# Side chains at the interface of a minibinder and a DUF6438 protein

The target was a DUF6438 domain-containing protein from the Chryseobacterium group.

Target sequence: MKYLIAFTAAFLLFSCAPKNQSKYSKIEYSAGACYGFCPIFKVTINSDRTAIIEAESNTFTKSNTKGGSGDSREGTFKTVLKEADYNNLVMLINQLNVSSLKNKYGNQNVTDLPTSTLAITMIGGNTKTIEDYGKRGTPELRKVYDVMEALPKTQNWIKISN

Starting minibinder: MSDKIRAIRPEIVFDPRYGDHYRLTLYVYFKGNVDEEERKYRKEHHDEFRKIGDKILEKHGYDPTEVFYIIELRPESELQ

The two are predicted to dock like this:
Amino acid sequence: MKYLIAFTAAFLLFSCAPKNQSKYSKIEYSAGACYGFCPIFKVTINSDRTAIIEAESNTFTKSNTKGGSGDSREGTFKTVLKEADYNNLVMLINQLNVSSLKNKYGNQNVTDLPTSTLAITMIGGNTKTIEDYGKRGTPELRKVYDVMEALPKTQNWIKISN
Amino acid sequence: MSDKIRAIRPEIVFDPRYGDHYRLTLYVYFKGNVDEEERKYRKEHHDEFRKIGDKILEKHGYDPTEVFYIIELRPESELQ
């Protein structure tokens, strides 16, 4: 029957969207305080592109106080990352060669810089954590930091708690 | 100022790495190397350095409440 063949092909086309193939079960990033107006937040991204931001300061709204204030905590937010943006993040993390990176970066002779923490959990459960005082690490790490820092502005967040 | 400090040099630049705002760096030149003792001194006197920064910013027409501060320790051998 001519219509049965055409229906079967159309069904396969609708059902065959490729799932993102990530070797990371979880990607975590935190941006810490500085003696200025640095954003303060933690984002957790799961392999299904679901994500949570815990936003303290200067993440979705500008703070009027230098150094960040606890009296204006912005809240907890959720999203599903846009697929293209998640795929780009995974590609940048693949390019890091995380096993070769130091656990810590930064110059101890400089004060009041923000610390970023990047934690990457593999499907097998192993986690690499990189603490970066001043967000300077390597050029490849900076590309990842720039993507992570942009997420509050590039994704559609829904507030779920204070 | 401490007997340990040779000079303090300010730098005010627009630094996009930490947001869209000006950054003040106070370069603190010590009379010797920079080791744990000098880092401890900086930590213990942090408020004094911030007050120095406030005065410098106000002198140059900046609002200290809108400027990102850092303090960078250097040996006097790097002083120019």

Every structure and outcome here was computed, not measured in an experiment.

## The third strand and nearby loops

The first candidate, E72K, reversed the charge of Glu72, which lay on the binder's third strand against the target's Val110. Modeling suggested that the binder lost much of its affinity. No reliable binding pose emerged, and contact with an uncharged valine did not explain such sensitivity. The starting design remained the reference, the best design so far and the basis for the next candidate.

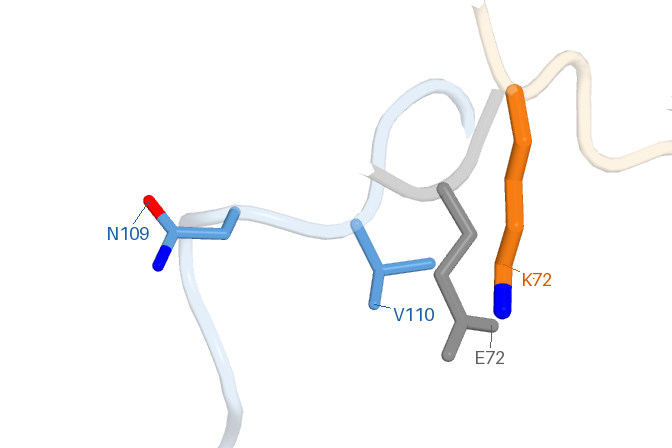
E72K beside target Asn109 and Val110, with the old side chain in gray, the new one in orange and target residues in blue. Dashes in these pictures mark polar contacts in a single prediction; some don't hold up in repeat predictions, and the text doesn't count them.

R17E replaced a binder loop arginine that sat near a like charge, the target's Arg136. The substitution was predicted to leave the binder holding on less tightly, and it was dropped. Relieving repulsion might have been expected to help, but the modeled complex was too uncertain to show why it did not.

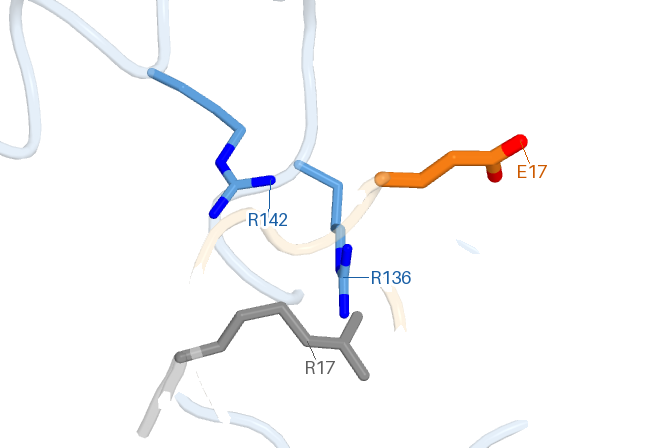
R17E laid onto the earlier design's pose, with target Arg136 and Arg142.

L73F enlarged the binder's Leu73, a strand residue that rested against target Asn109 and shared a backbone hydrogen bond with it. The variant was a far worse predicted binder than the reference. It could not be placed with confidence; perhaps the rigid ring did not fit where the two backbones met.

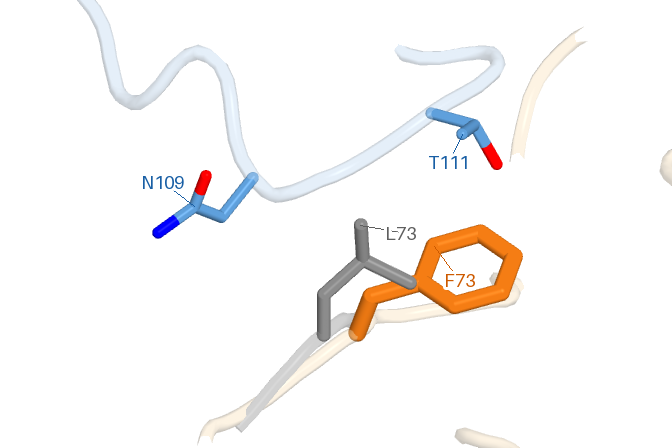
L73F overlaid on the earlier pose, near target Asn109 and Thr111.

E66K changed a binder loop glutamate that only grazed target Phe37. Predicted engagement with the target intensified, and this candidate became the reference. The lysine made just as little contact, but the binder's His21 now met target Gly36 and hydrogen-bonded to the backbone of Phe37, so the benefit may have been indirect.

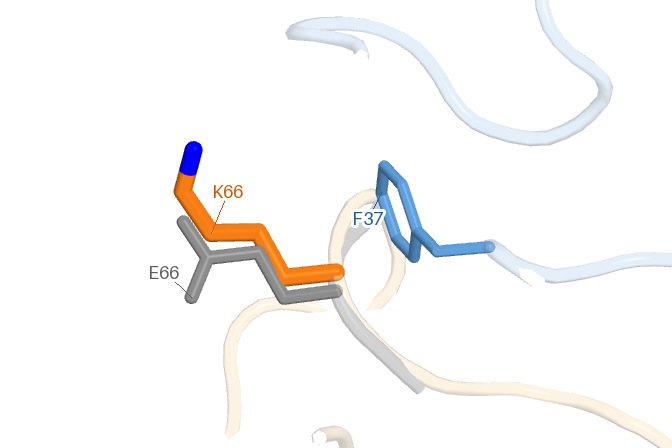
E66K next to target Phe37.

E72K was then tried on the new reference, where the binder's Glu72 still touched target Val110. Scoring suggested much poorer binding. Again there was no dependable pose to interpret.

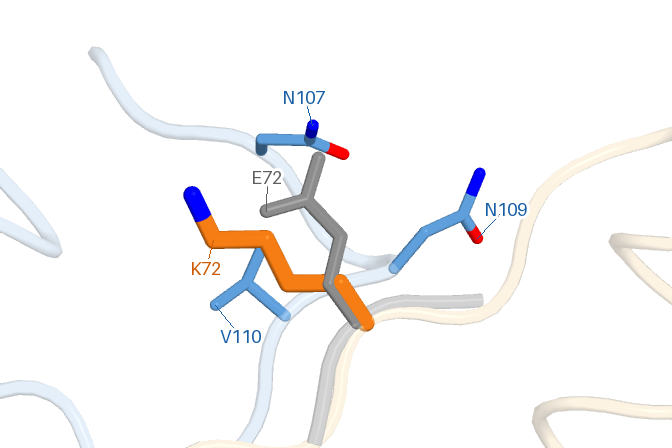
E72K superimposed on the earlier pose, with target Asn107, Asn109 and Val110.

## Loop and helix contacts

D20N neutralized a binder loop aspartate that formed a salt bridge with target Lys62. In the model, the binder retained its affinity, and the reference stayed as it was. Asn20 found no lasting partner, and the binder also lost the contacts of His21 with target Gly36 and Phe37 and of Phe68 with target Cys38. The salt bridge seemed dispensable, and His21 now looked a doubtful explanation for the effect of E66K.

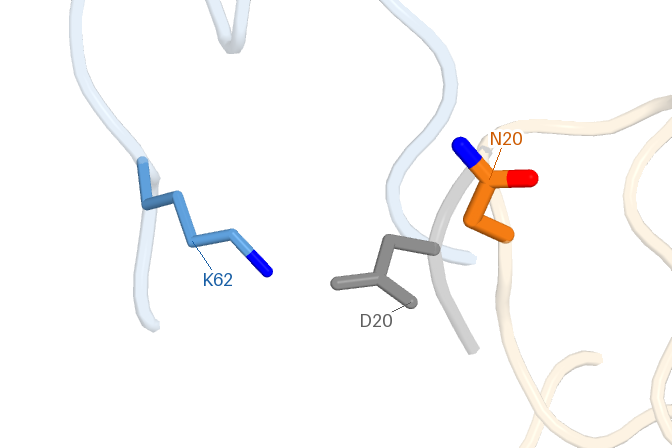
D20N beside target Lys62.

Y18A removed the ring of the binder's Tyr18, which reached from a loop onto target Leu113, Pro114 and Gly134 and hydrogen-bonded to the Gly134 backbone. By prediction, this left the binder attached far less tightly. No convincing complex formed, plausibly because a methyl group could neither cover that largely nonpolar patch nor supply the hydrogen bond.

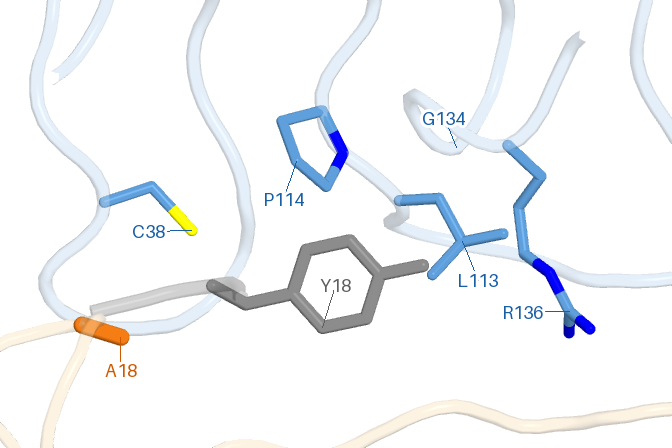
Y18A laid onto the earlier pose, among target Cys38, Leu113, Pro114, Gly134 and Arg136.

R39T shortened an arginine on the binder's first helix that hydrogen-bonded to target Asn109. The variant was computed to be a worse binder than the reference. Thr39 made no consistent contact, probably for lack of reach, and binder His21 slipped off target Gly36.

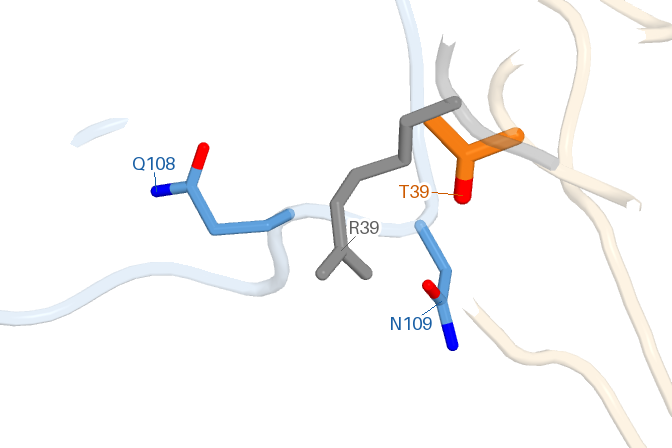
R39T with target Gln108 and Asn109.

V34S put serine in place of a binder loop valine that also leaned on target Asn109. Modeled engagement faded sharply. The pose was unreliable, so the cause stayed open: a small polar residue may have weakened the packing against the target or unsettled the binder's own loop.

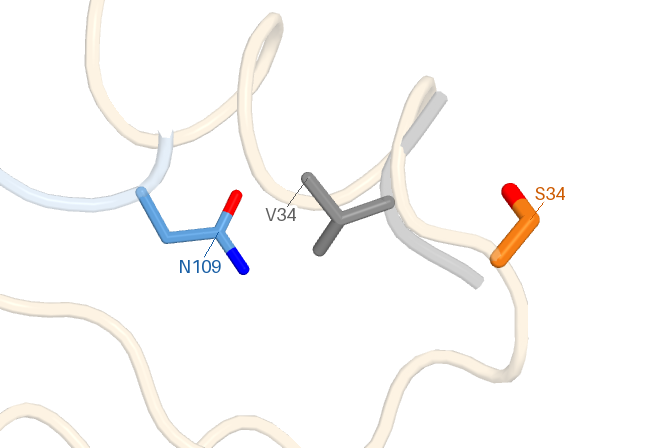
V34S next to target Asn109.

Y18E returned to the binder tyrosine covering target Leu113, Pro114 and Gly134, this time with an acid. Scoring pointed to poorer predicted binding. Glu18 kept no stable hold on the target, binder His21 lost its contacts, and binder Arg50 lost a hydrogen bond to target Tyr35. Together with Y18A, this suggested that the patch suited a broad aromatic ring better than a small or charged group.

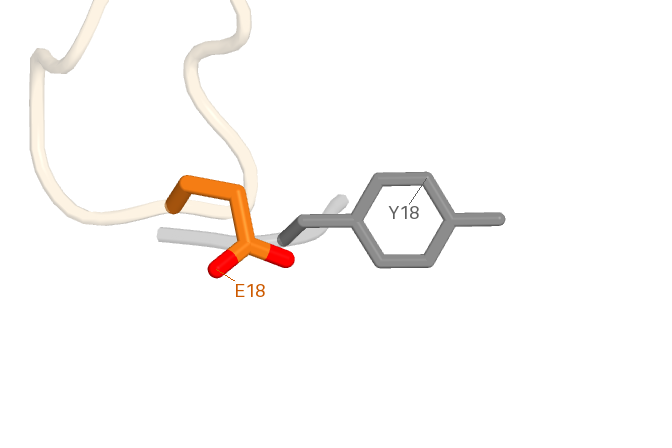
Y18E with the old binder laid onto the new pose and no target residue close enough to draw.

R50W replaced an arginine on the binder's first helix that lay against target Tyr35, hydrogen-bonded to it and formed a salt bridge with target Asp112. Modeling suggested that affinity was retained, and the substitution was not carried forward. Trp50 kept only the packing against Tyr35, so its large ring may have made up for the missing polar bonds.

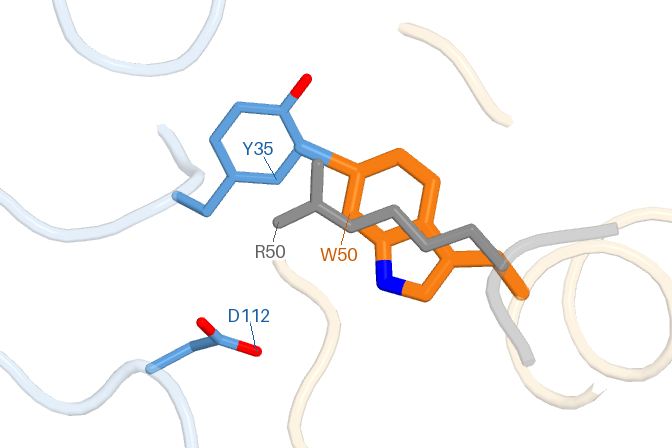
R50W with target Tyr35 and Asp112.

## Along the strand

E72R put arginine in place of the binder's Glu72, the neighbor of target Val110. The binder was predicted to grip far less tightly and had no well-defined pose. Since lysine had behaved alike, either gaining a positive charge or losing the carboxylate seemed to be at fault.

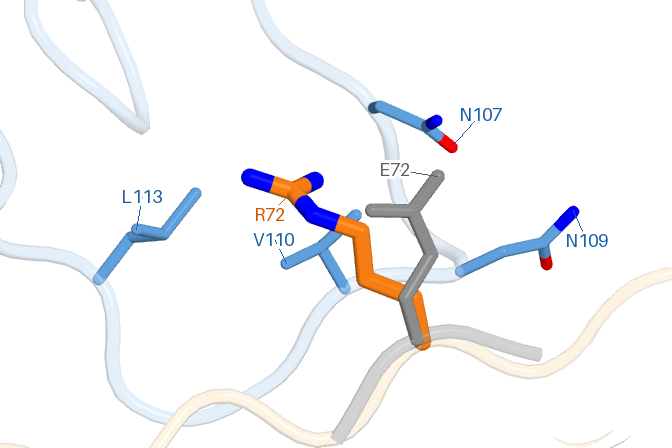
E72R overlaid on the earlier pose, with target Asn107, Asn109, Val110 and Leu113.

F68V trimmed the binder's Phe68, which sat between two target loops, touching Cys34, Tyr35, Gly36 and Cys38 on one and Asp112, Leu113 and Pro114 on the other. The variant was a worse predicted binder than the reference. Val68 reached only Gly36, while binder Tyr18 stopped packing against target Gly134 and binder His21 lost its contacts. Valine was hydrophobic too, but apparently too small to span both loops.

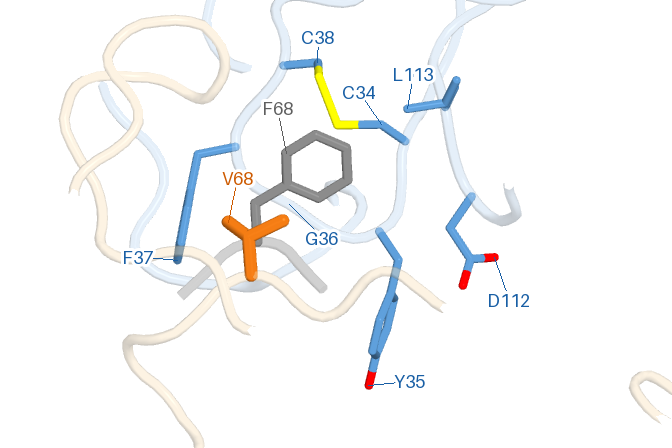
F68V among target Cys34 through Cys38, Asp112 and Leu113.

Y69E changed the next strand residue, whose backbone hydrogen-bonded to that of target Tyr35. Computed engagement strengthened, making E66K/Y69E the reference. Glu69 preserved the backbone bond and added a salt bridge to the target's Lys66. The likely lesson was that a residue bound through its backbone could still put its side chain to work on a nearby charge.

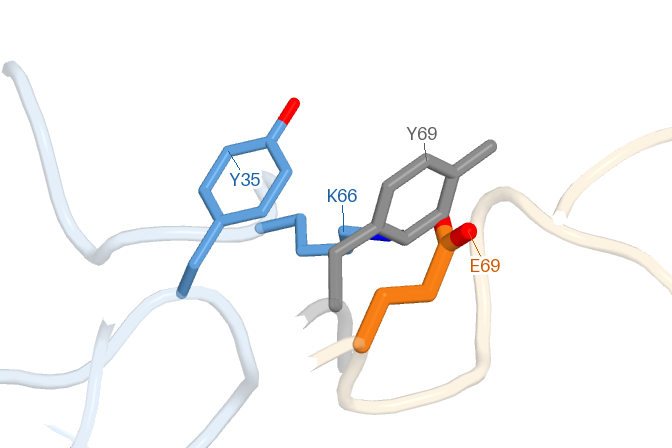
Y69E with target Tyr35 and Lys66.

## The rim and the strand's edge

T65K lengthened a binder loop residue that lightly brushed the target's Phe37 and Lys66. Scoring suggested unchanged binding, and the reference stood. The new lysine stayed equally peripheral, which probably explained why its charge mattered little.

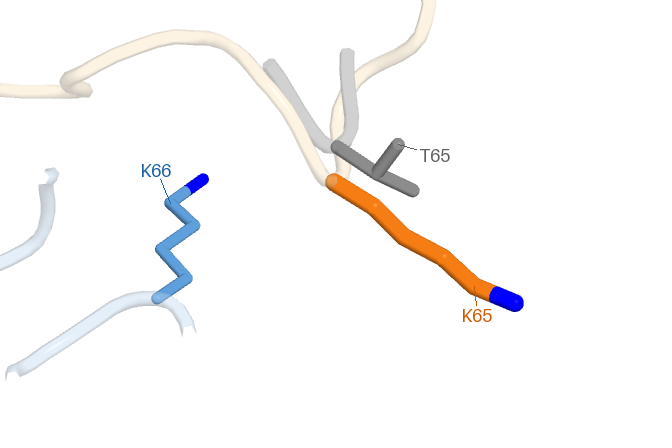
T65K near the target's Lys66.

H46L replaced a histidine on the binder's first helix that had no regular contact with the target. Modeled affinity held steady, and the substitution was not kept. Leu46 just reached target Asp112. Elsewhere, binder Arg42 gained hydrogen bonds to the backbones of target Gln108 and Asn109, and binder Glu69 settled against target Tyr35, but binder Val34 left Asn109. These shifts may have canceled out.

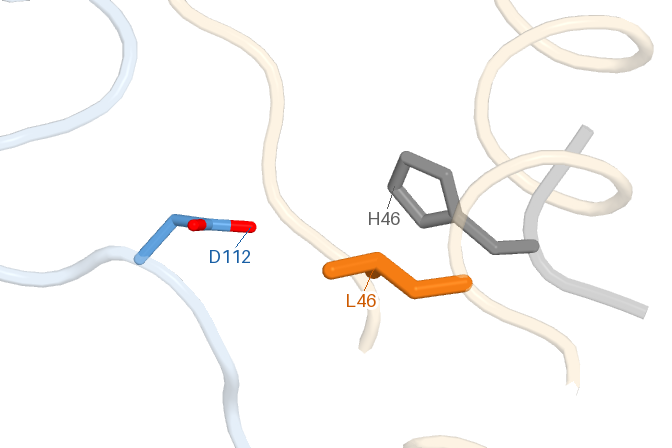
H46L beside target Asp112.

R17E was tried on the E66K/Y69E reference, where the binder's Arg17 lay against another positive residue, target Arg142. This time the substitution was predicted to tighten binding, and it was carried forward. Glu17 only skimmed target Gly134 and Lys135, while binder Glu69 gained packing against target Tyr35. Relief of repulsion may have helped, but the same substitution had hurt the starting design, so any such benefit seemed to depend on the other substitutions and on where the loop sat.

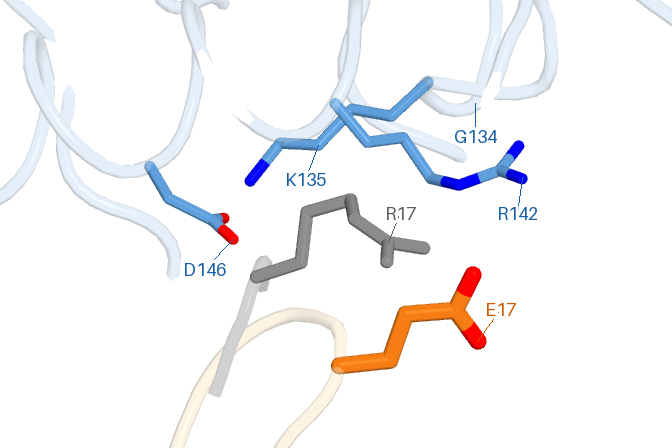
R17E with target Gly134, Lys135, Arg142 and Asp146.

E72K was applied to this reference too, with the binder's Glu72 still against target Val110. The variant was a far worse predicted binder and was discarded. Here the pose could be read: Lys72 kept the Val110 contact, binder His46 gained a hydrogen bond to target Asp112, and binder Phe68 lost touch with target Leu113. Those small changes did not readily account for so large a drop.

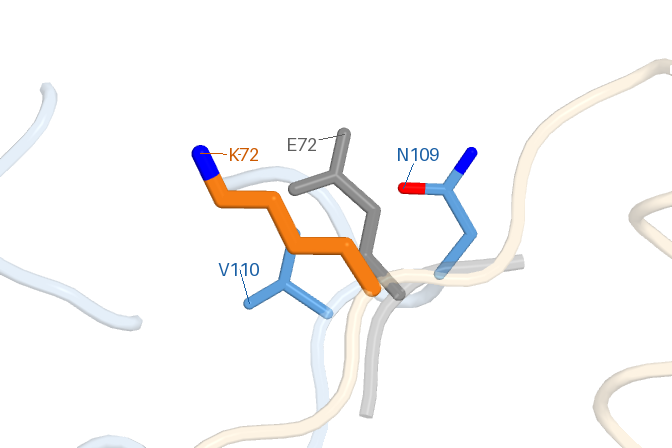
E72K beside target Asn109 and Val110.

## What the target wants from a binder

The best design was R17E/E66K/Y69E. It had a confidently modeled interface and was predicted to bind far better than the starting design.

Its sequence: MSDKIRAIRPEIVFDPEYGDHYRLTLYVYFKGNVDEEERKYRKEHHDEFRKIGDKILEKHGYDPTKVFEIIELRPESELQ

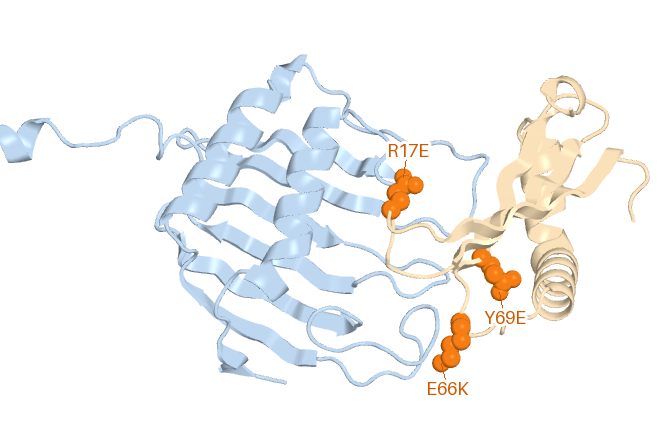
The whole final complex, with the target in pale blue, the binder in pale orange and the R17E/E66K/Y69E side chains as orange spheres.

The predictions favored a binder whose third strand linked two target loops, with backbone hydrogen bonds from binder positions 69, 71 and 73 to target Tyr35, Thr111 and Asn109, respectively. They also favored two aromatic anchors on the binder: Phe68 between those loops, and Tyr18 over target Leu113, Pro114 and Gly134. Around target Asn109, they preferred the binder's aliphatic Val34 and Leu73 and its long hydrogen-bond donor Arg39 to the replacements tried.

Charge preferences were local. On the binder, the predictions favored glutamate at 69, facing the target's Lys66, and lysine at 66 for less clear reasons. Glutamate at 17 helped in the design that already carried both. Positions 20, 46, 50 and 65 each tolerated the one substitution tried.

The changes to avoid, by these predictions, were shrinking either aromatic anchor, shortening Arg39, putting serine at 34 or phenylalanine at 73 and, most consistently, replacing Glu72 with a positively charged residue.